Residue changes in a minibinder against a PepSY-like protein from Ohtaekwangia

The target is a beta-lactamase-inhibitor-like, PepSY-like protein from Ohtaekwangia; the sequence may be one domain of it.

Target sequence: MKTIFGILVGLCLATGANAQESETITITPVKKGEEPKAVMDAIRNDFPKGMIVDLNFLPLVLYGEQWSVRTEGNVKQSDNVKFYQVNIKEGQESYQAVYDKHGKLHYSKRIIKHAELPQAVVDAITVAHPDYKIINDREKITSDANGKLNIVYHVTIQKKEHGILQGMFVDPTGKILREIRPYKV

Starting minibinder, 67 residues: MSEFEEIKKEFNKAVDENDYEEGYKIIDKFKKLLLSSDPSEEDLKVIKEIKKLFDDFQDSVEMEEED

The predicted pose of the binder on its target:
Amino acid sequence: MKTIFGILVGLCLATGANAQESETITITPVKKGEEPKAVMDAIRNDFPKGMIVDLNFLPLVLYGEQWSVRTEGNVKQSDNVKFYQVNIKEGQESYQAVYDKHGKLHYSKRIIKHAELPQAVVDAITVAHPDYKIINDREKITSDANGKLNIVYHVTIQKKEHGILQGMFVDPTGKILREIRPYKV
Amino acid sequence: MSEFEEIKKEFNKAVDENDYEEGYKIIDKFKKLLLSSDPSEEDLKVIKEIKKLFDDFQDSVEMEEED
């Protein structure tokens, strides 16, 4: 496999600003007792039976679509760039969600291991890879800021009697979105 | 081709090849570029796509650890 080096094209613009290498962007826990009420209310409404595992400040550089705010040194909060990432456990399932300071949901992700695959997905894989079997799957359900759901199945298939594995991403209608290079276990 | 488009191309290759070490290096390049740049609206679209690819990369790592 060819090593890919040195496409740090943004760093080739380097003057002064490249002192950025001394900065650390970290996810900072919200201190107990300092949780924003609007965010906590939204979490309770969205996940009424969920247990909050952690709640963190999410720096804009790691999530937000707005890049009008740049901070010197460590990431700094401002009124316009405060996001909160919460990890939630609900029974055997884990969720991740991102809220703004007003409690508006910007993103959520739910991963369901060993989900029941739609027949369209099973059929599409069987047609495309008749000498493979499905050995693992996950259903990933994401929601954007508008509440639009997106469902993708992450599937591992195995070529029968060879130990060769391949990952695939398939939508609920059976459209194969991506095939990863096969690898041997 | 913009700097972000180049990162997207490199990241897609790393994901497609299951090259996790290269994938993490590219994520670091992406974070540094975000901190040092003033992205256009067109760049913001590409940045959103890269973040989606990063999420897919994390999922692939977790699935391989289970296999």

The verdicts on binding come from a score computed on predicted interfaces, and the structures are models too; nothing here was measured.

The first round combined D16E + K31L. On the binder's first helix, D16 formed a salt bridge with target R178 and a backbone hydrogen bond with R181. K31, on the second helix, lay against target L62. Predicted binding was reduced, and the starting design stayed the template. The model gave no reliable placement for either new side chain, so the contacts cannot say which replacement did the harm.

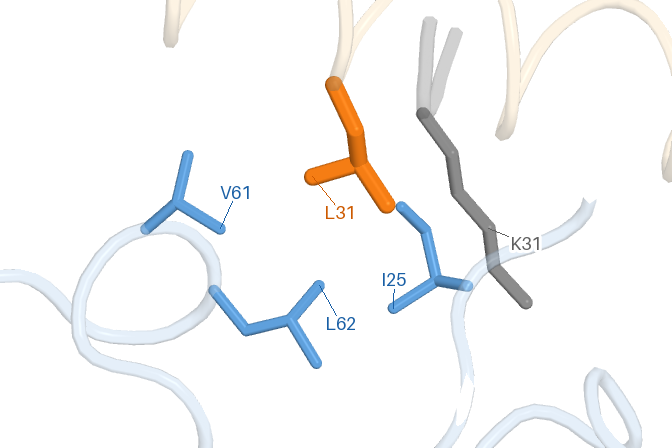
K31L in close-up with target residues I25, V61 and L62; the old side chain is gray, the new one orange and the target's residues blue. In every panel, a dashed line is a polar contact in that particular model; some don't hold up in repeat predictions, and the text doesn't count them.

The next round tested D38I, in the loop between the binder's second and third helices, where D38 only grazed target R70. Predicted binding was essentially unchanged, and the replacement was not kept. I38 rested on target T71 after a shift in the pose. Trading one marginal contact for another probably mattered little.

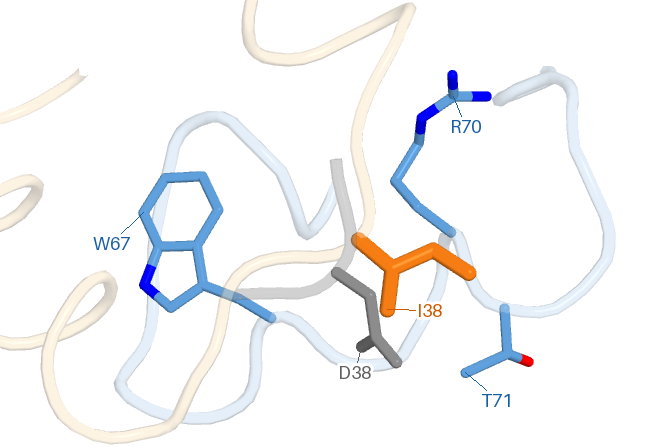
D38I in close-up, with target residues W67, R70 and T71.

K29D + D38S came next. K29, on the second helix, had no steady contact with the target, and D38 again grazed R70. The calculation saw no real difference, so the template stood. D29 also found no steady partner, and S38 only brushed T71. Elsewhere, binder D55 gained a hydrogen bond to target Y107 and D59 packed against K109, while E62 lost its salt bridge with R138. Those changes may have offset one another.

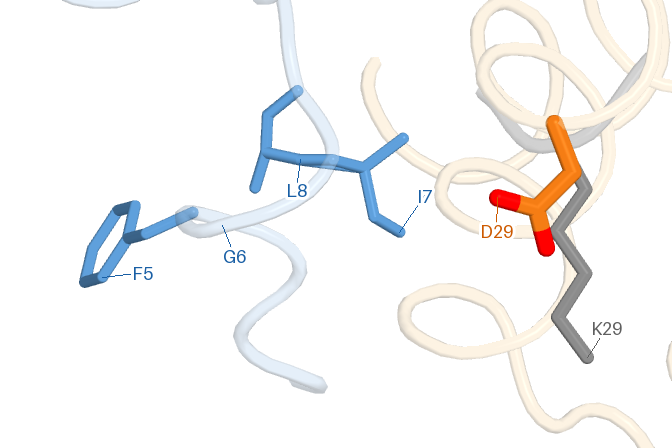
K29D in close-up, with target residues F5, G6, I7 and L8.

The following round paired D55T + E66Q, both on the third helix. D55 made salt bridges with target K109 and K140; E66 did so with K113 and R138, and also packed on K113. The pair was strongly disfavored by the calculation and was dropped. Neither new side chain could be placed with confidence. Both replacements removed a negative charge facing basic residues, a likely reason for the loss, though the round cannot divide the blame.

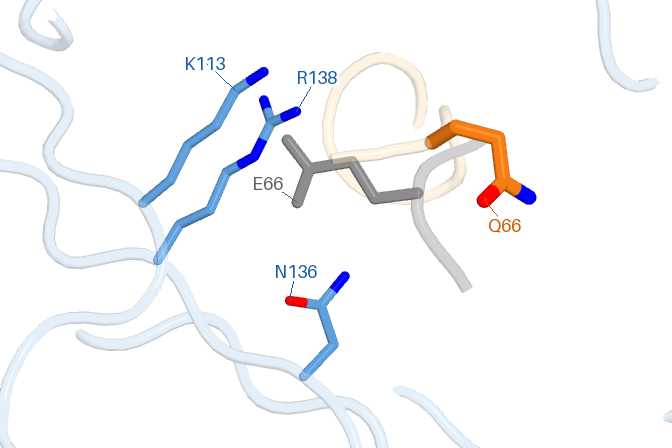
E66Q in close-up, with target residues K113, N136 and R138.

D56Y was tried alone. On the third helix, D56 paired with target K140 and packed on F169. Predicted binding was about the same, and D56 remained in the template. Y56 kept the contact with F169 and added one with R178, while D59 moved against K140 and F169. In exchange, D55 lost its salt bridges with K109 and K140, and E64 left Y183. The tyrosine's aromatic packing may have compensated for the lost charge pairs.

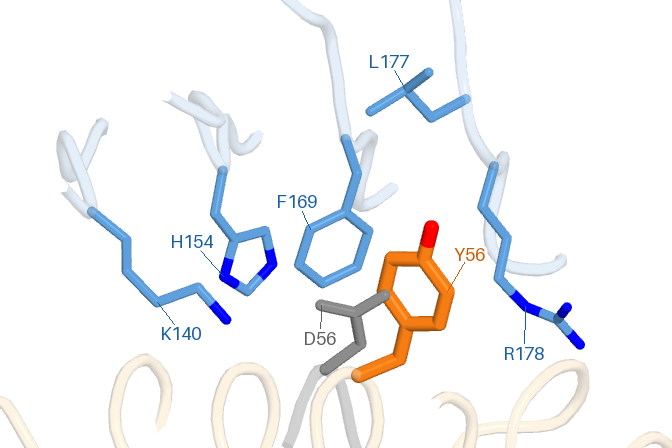
D56Y in close-up, with target residues K140, H154, F169, L177 and R178.

D16W + E62W placed a tryptophan on each of two helices. D16 held target R178 through its salt bridge and R181 through the backbone, while E62 formed a salt bridge with R138. The pair was predicted to impair binding severely, and neither replacement was carried forward. The model could not settle the tryptophans. Each replaced an acid facing an arginine with a bulky, uncharged ring, which probably suited at least one of the sites poorly.

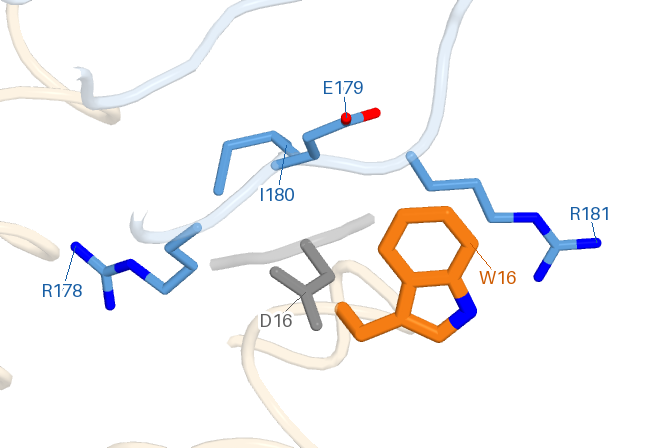
D16W in close-up, with target residues R178, E179, I180 and R181.

D67Q changed the binder's last residue, which hydrogen-bonded to target N136 and T156. This single replacement was predicted to improve binding and became part of the template. Q67 made only slight contacts with I135, N136, T156 and L165. The pose also shifted, and binder K51 gained a hydrogen bond to the backbone of V61. That new bond may have helped, but the local contacts at position 67 do not explain the gain.

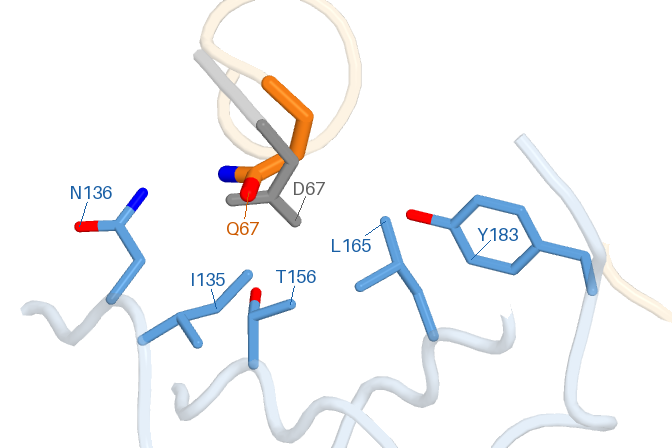
D67Q in close-up, with target residues I135, N136, T156, L165 and Y183.

With Q67 in place, the next round made I27M + D55N. I27, on the second helix, had no steady target contact; D55 packed on K109 and made salt bridges with K109 and K140. Predicted binding fell sharply, so both original residues stayed. No dependable positions emerged for M27 or N55. Asparagine is close to aspartate in size but lacks its charge, so losing the attraction to two lysines is a plausible cause, although I27M was not tested separately.

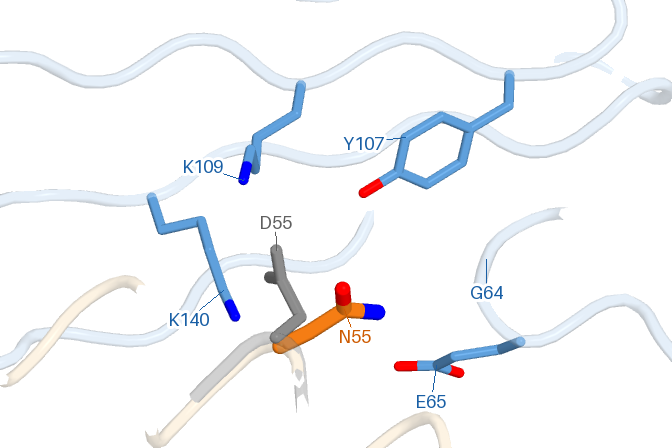
D55N in close-up, with target residues G64, E65, Y107, K109 and K140.

K51I + E64L then altered two third-helix positions. The side chain of K51 hydrogen-bonded to the backbone of target V61 and Y63 and packed on L62; E64 both hydrogen-bonded to and packed on Y183. The pair was disfavored by the calculation and set aside. I51 turned to target I7, while L64 kept only the packing on Y183. New contacts appeared from V15 to I180, N18 to Y183 and D56 to H154, but they evidently did not compensate. Neither hydrophobic side chain could replace the lost hydrogen bonds, a likely contributor.

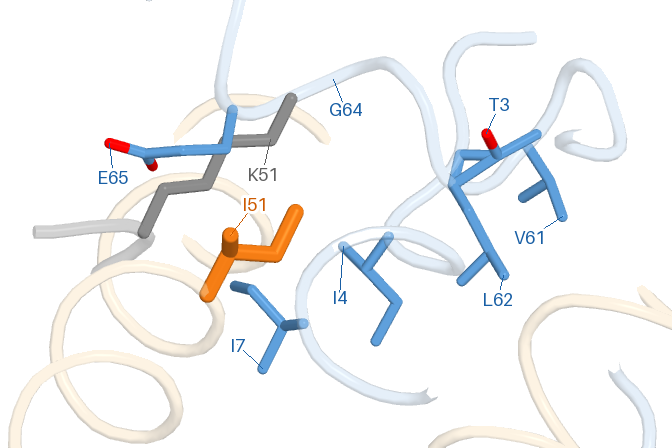
K51I in close-up, with target residues T3, I4, I7, V61, L62, G64 and E65.

D38I was then retested on the updated template, in which D38 had no steady target contact. Once more, predicted binding was practically unchanged, and D38 was retained. I38 packed on G73 and, as the pose moved, binder M63 reached V155. Added contact at this loop again appeared to count for little.

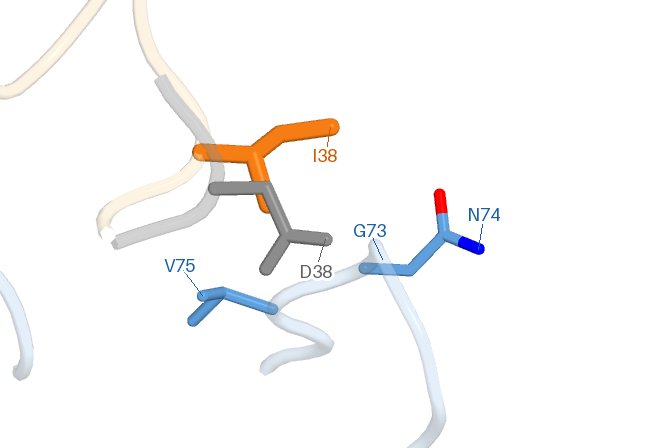
D38I in close-up on the updated template, with target residues G73, N74 and V75.

The next pair was D16Q + K51V. D16 had its salt bridge with R178 and backbone bond with R181; K51 had its hydrogen bonds to the backbone of V61 and Y63 and its packing on L62. Predicted binding was reduced, and the pair was rejected. Q16 kept the backbone bond but not the link to R178, and V51 had no steady contact. D56 and D59 gained salt bridges with R178 and R138, while L34 left W67 and E64 lost its hydrogen bond to Y183. Losing polar side-chain contacts at both edited positions may explain the decline.

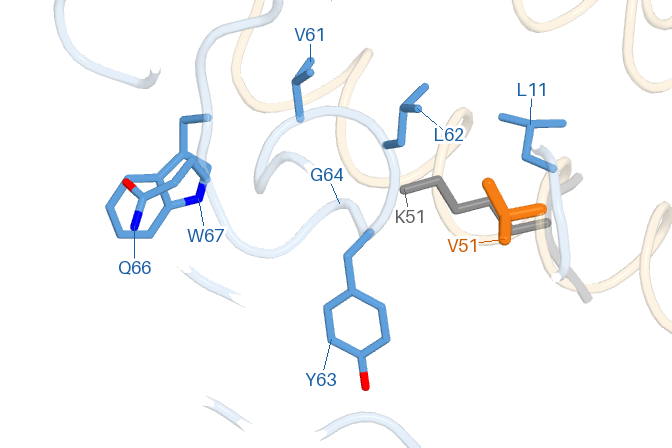
K51V in close-up, with target residues L11, V61, L62, Y63, G64, Q66 and W67.

P39L + E66H followed. P39, in the loop, barely met target R70; E66 packed on K113 and made salt bridges with K113 and R138. The calculation ranked this pair below the template, which was left alone. Neither new residue had a trustworthy placement. Histidine is a poor substitute for an acid beside a lysine and an arginine, so E66H is the likelier culprit, but the two were not separated.

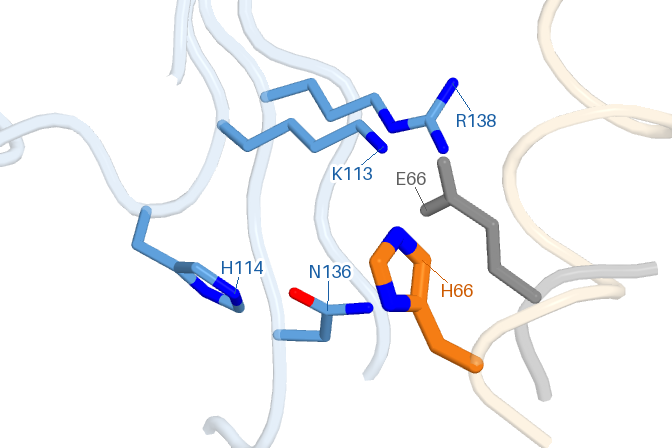
E66H in close-up, with target residues K113, H114, N136 and R138.

Y24F + K51N came next. Y24, on the second helix, packed on target I4 and C12, while K51 made the contacts already described with V61, L62 and Y63. Predicted binding held level, and neither replacement was adopted. F24 remained against I4 and reached L8; N51 only skimmed L62, Y63 and G64. The contacts do not show why losing the lysine's hydrogen bonds cost so little here.

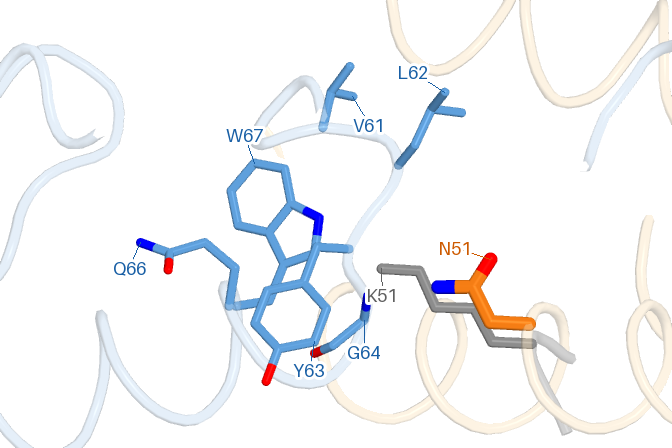
K51N in close-up, with target residues V61, L62, Y63, G64, Q66 and W67.

L34K tested the second helix alone. L34 packed on target V61 and W67. The replacement was predicted to impair binding, so the leucine stayed. K34 had no steady partner, and the shifted pose also cost L35 its packing on I25. A charged side chain is probably a poor match for this hydrophobic patch.

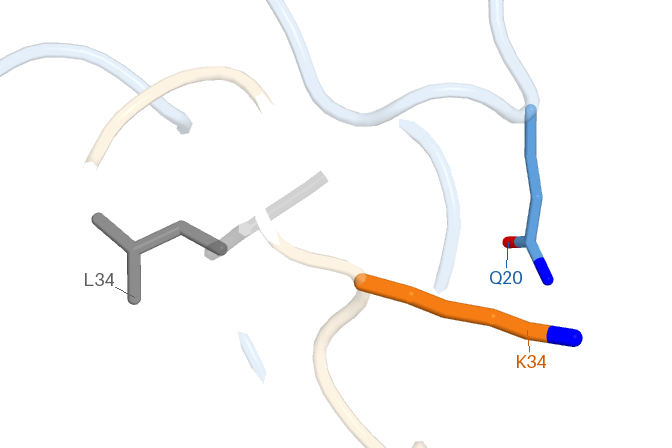
L34K in close-up with target residue Q20, the old binder laid onto the new pose.

V15N was another single replacement, on the first helix, where V15 packed on target R178. Predicted binding was reduced, and V15 was kept. N15 still touched R178, but L44 lost W67 and D55 no longer packed on K109. N18 gained a hydrogen bond to the backbone of R181, and M63 packed on V155. The lost packing elsewhere may have outweighed those gains.

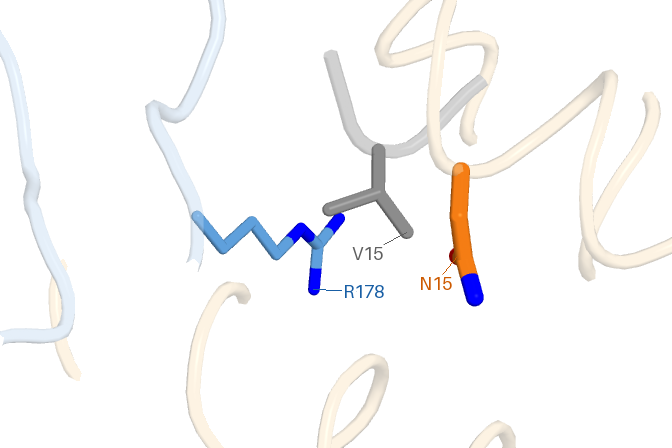
V15N in close-up, with target residue R178.

D16T + F54A revisited the first helix. D16 still had its salt bridge with R178 and backbone bond with R181; F54, on the third helix, had no steady target contact. The pair was favored by the calculation, and both replacements entered the template. T16 hydrogen-bonded to R178 and kept the backbone bond, while A54 touched nothing steadily. K31 lost I25, and K51 lost its contacts with V61 and L62. Threonine's small polar side chain may suit R178 even without a charge, but F54A could also have contributed.

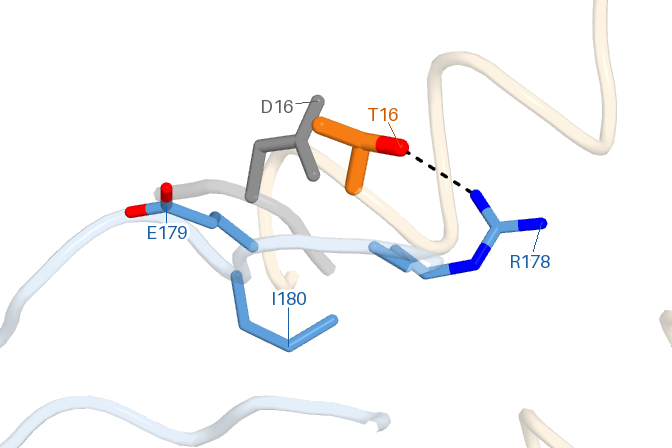
D16T in close-up, with target residues R178, E179 and I180.

On that template, D59I + E64Q changed two more third-helix acids. D59 made salt bridges with K109 and K140 and packed on K140; E64 packed on Y183. Predicted binding was greatly improved, and both replacements were carried forward. I59 packed on K140 and H154, and Q64 stayed on Y183. N18 hydrogen-bonded to the backbone of R181, K51 packed on E65, and D56 hydrogen-bonded to H154. With D55 and D56 still facing the lysines, an acid at 59 may have been dispensable, though the pair does not isolate D59I from E64Q.

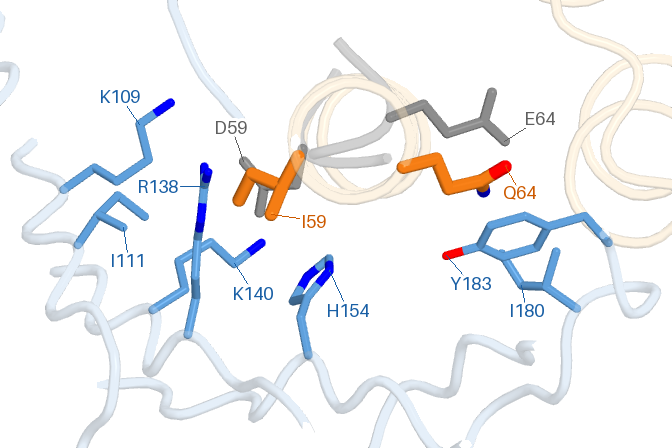
D59I and E64Q in close-up, with target residues K109, I111, R138, K140, H154, I180 and Y183.

L35A shortened a second-helix side chain that packed on target I25 and V61. Predicted binding was about the same, and L35 was retained. A35 instead touched E23 and T24. K51 exchanged its packing on E65 and W67 for a hydrogen bond to the backbone of L62 and packing on that residue, which may have offset the leucine's lost contacts.

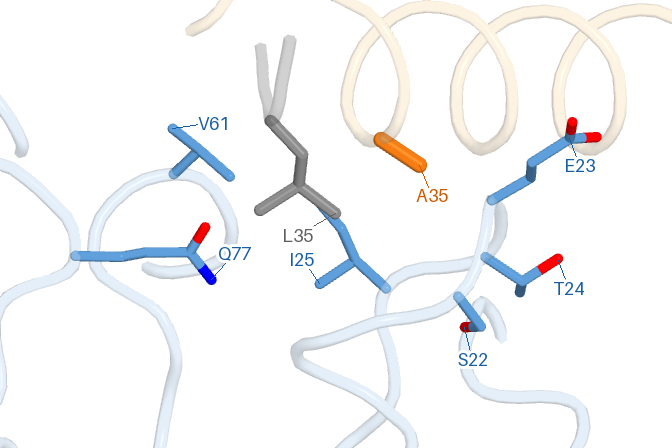
L35A in close-up, with target residues S22, E23, T24, I25, V61 and Q77.

The best design was therefore the template carrying D16T, F54A, D59I, E64Q and D67Q, predicted to bind far better than the starting minibinder.

Final sequence: MSEFEEIKKEFNKAVTENDYEEGYKIIDKFKKLLLSSDPSEEDLKVIKEIKKLADDFQISVEMQEEQ

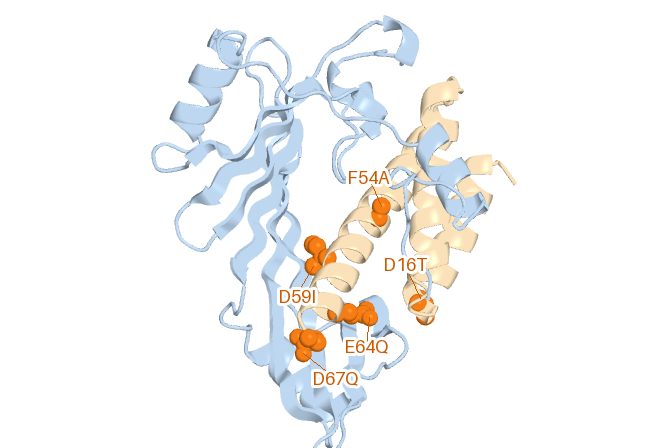
The whole final complex, with the target pale blue, the binder pale orange and the side chains that differ from the start shown as orange spheres.

For this target, the predictions favor acids on the third helix where they meet basic strand residues: D55 opposite K109 and K140, E62 opposite R138, and E66 opposite K113 and R138. Every replacement that removed one of these charges fell in a losing pair, so the case is consistent but not isolated. More acid is not always better: D56 tolerated tyrosine, and isoleucine at 59, beside K140 and H154, belonged to a strongly favored pair. Glutamine at 64, against Y183, came with it.

On the second helix, L34 should stay hydrophobic against V61, and lysine there should be avoided. L35 is more forgiving, since alanine was tolerated. On the first helix, V15 was preferred to asparagine, and threonine at 16 offers a small polar partner for R178; glutamate, glutamine and tryptophan there all appeared in losing pairs. K51 is best kept for now: isoleucine and valine came in losing pairs, though asparagine was tolerated alongside Y24F. Glutamine at 67 was favored on its own, for reasons the contacts leave unclear. Loop position 38 offers little leverage.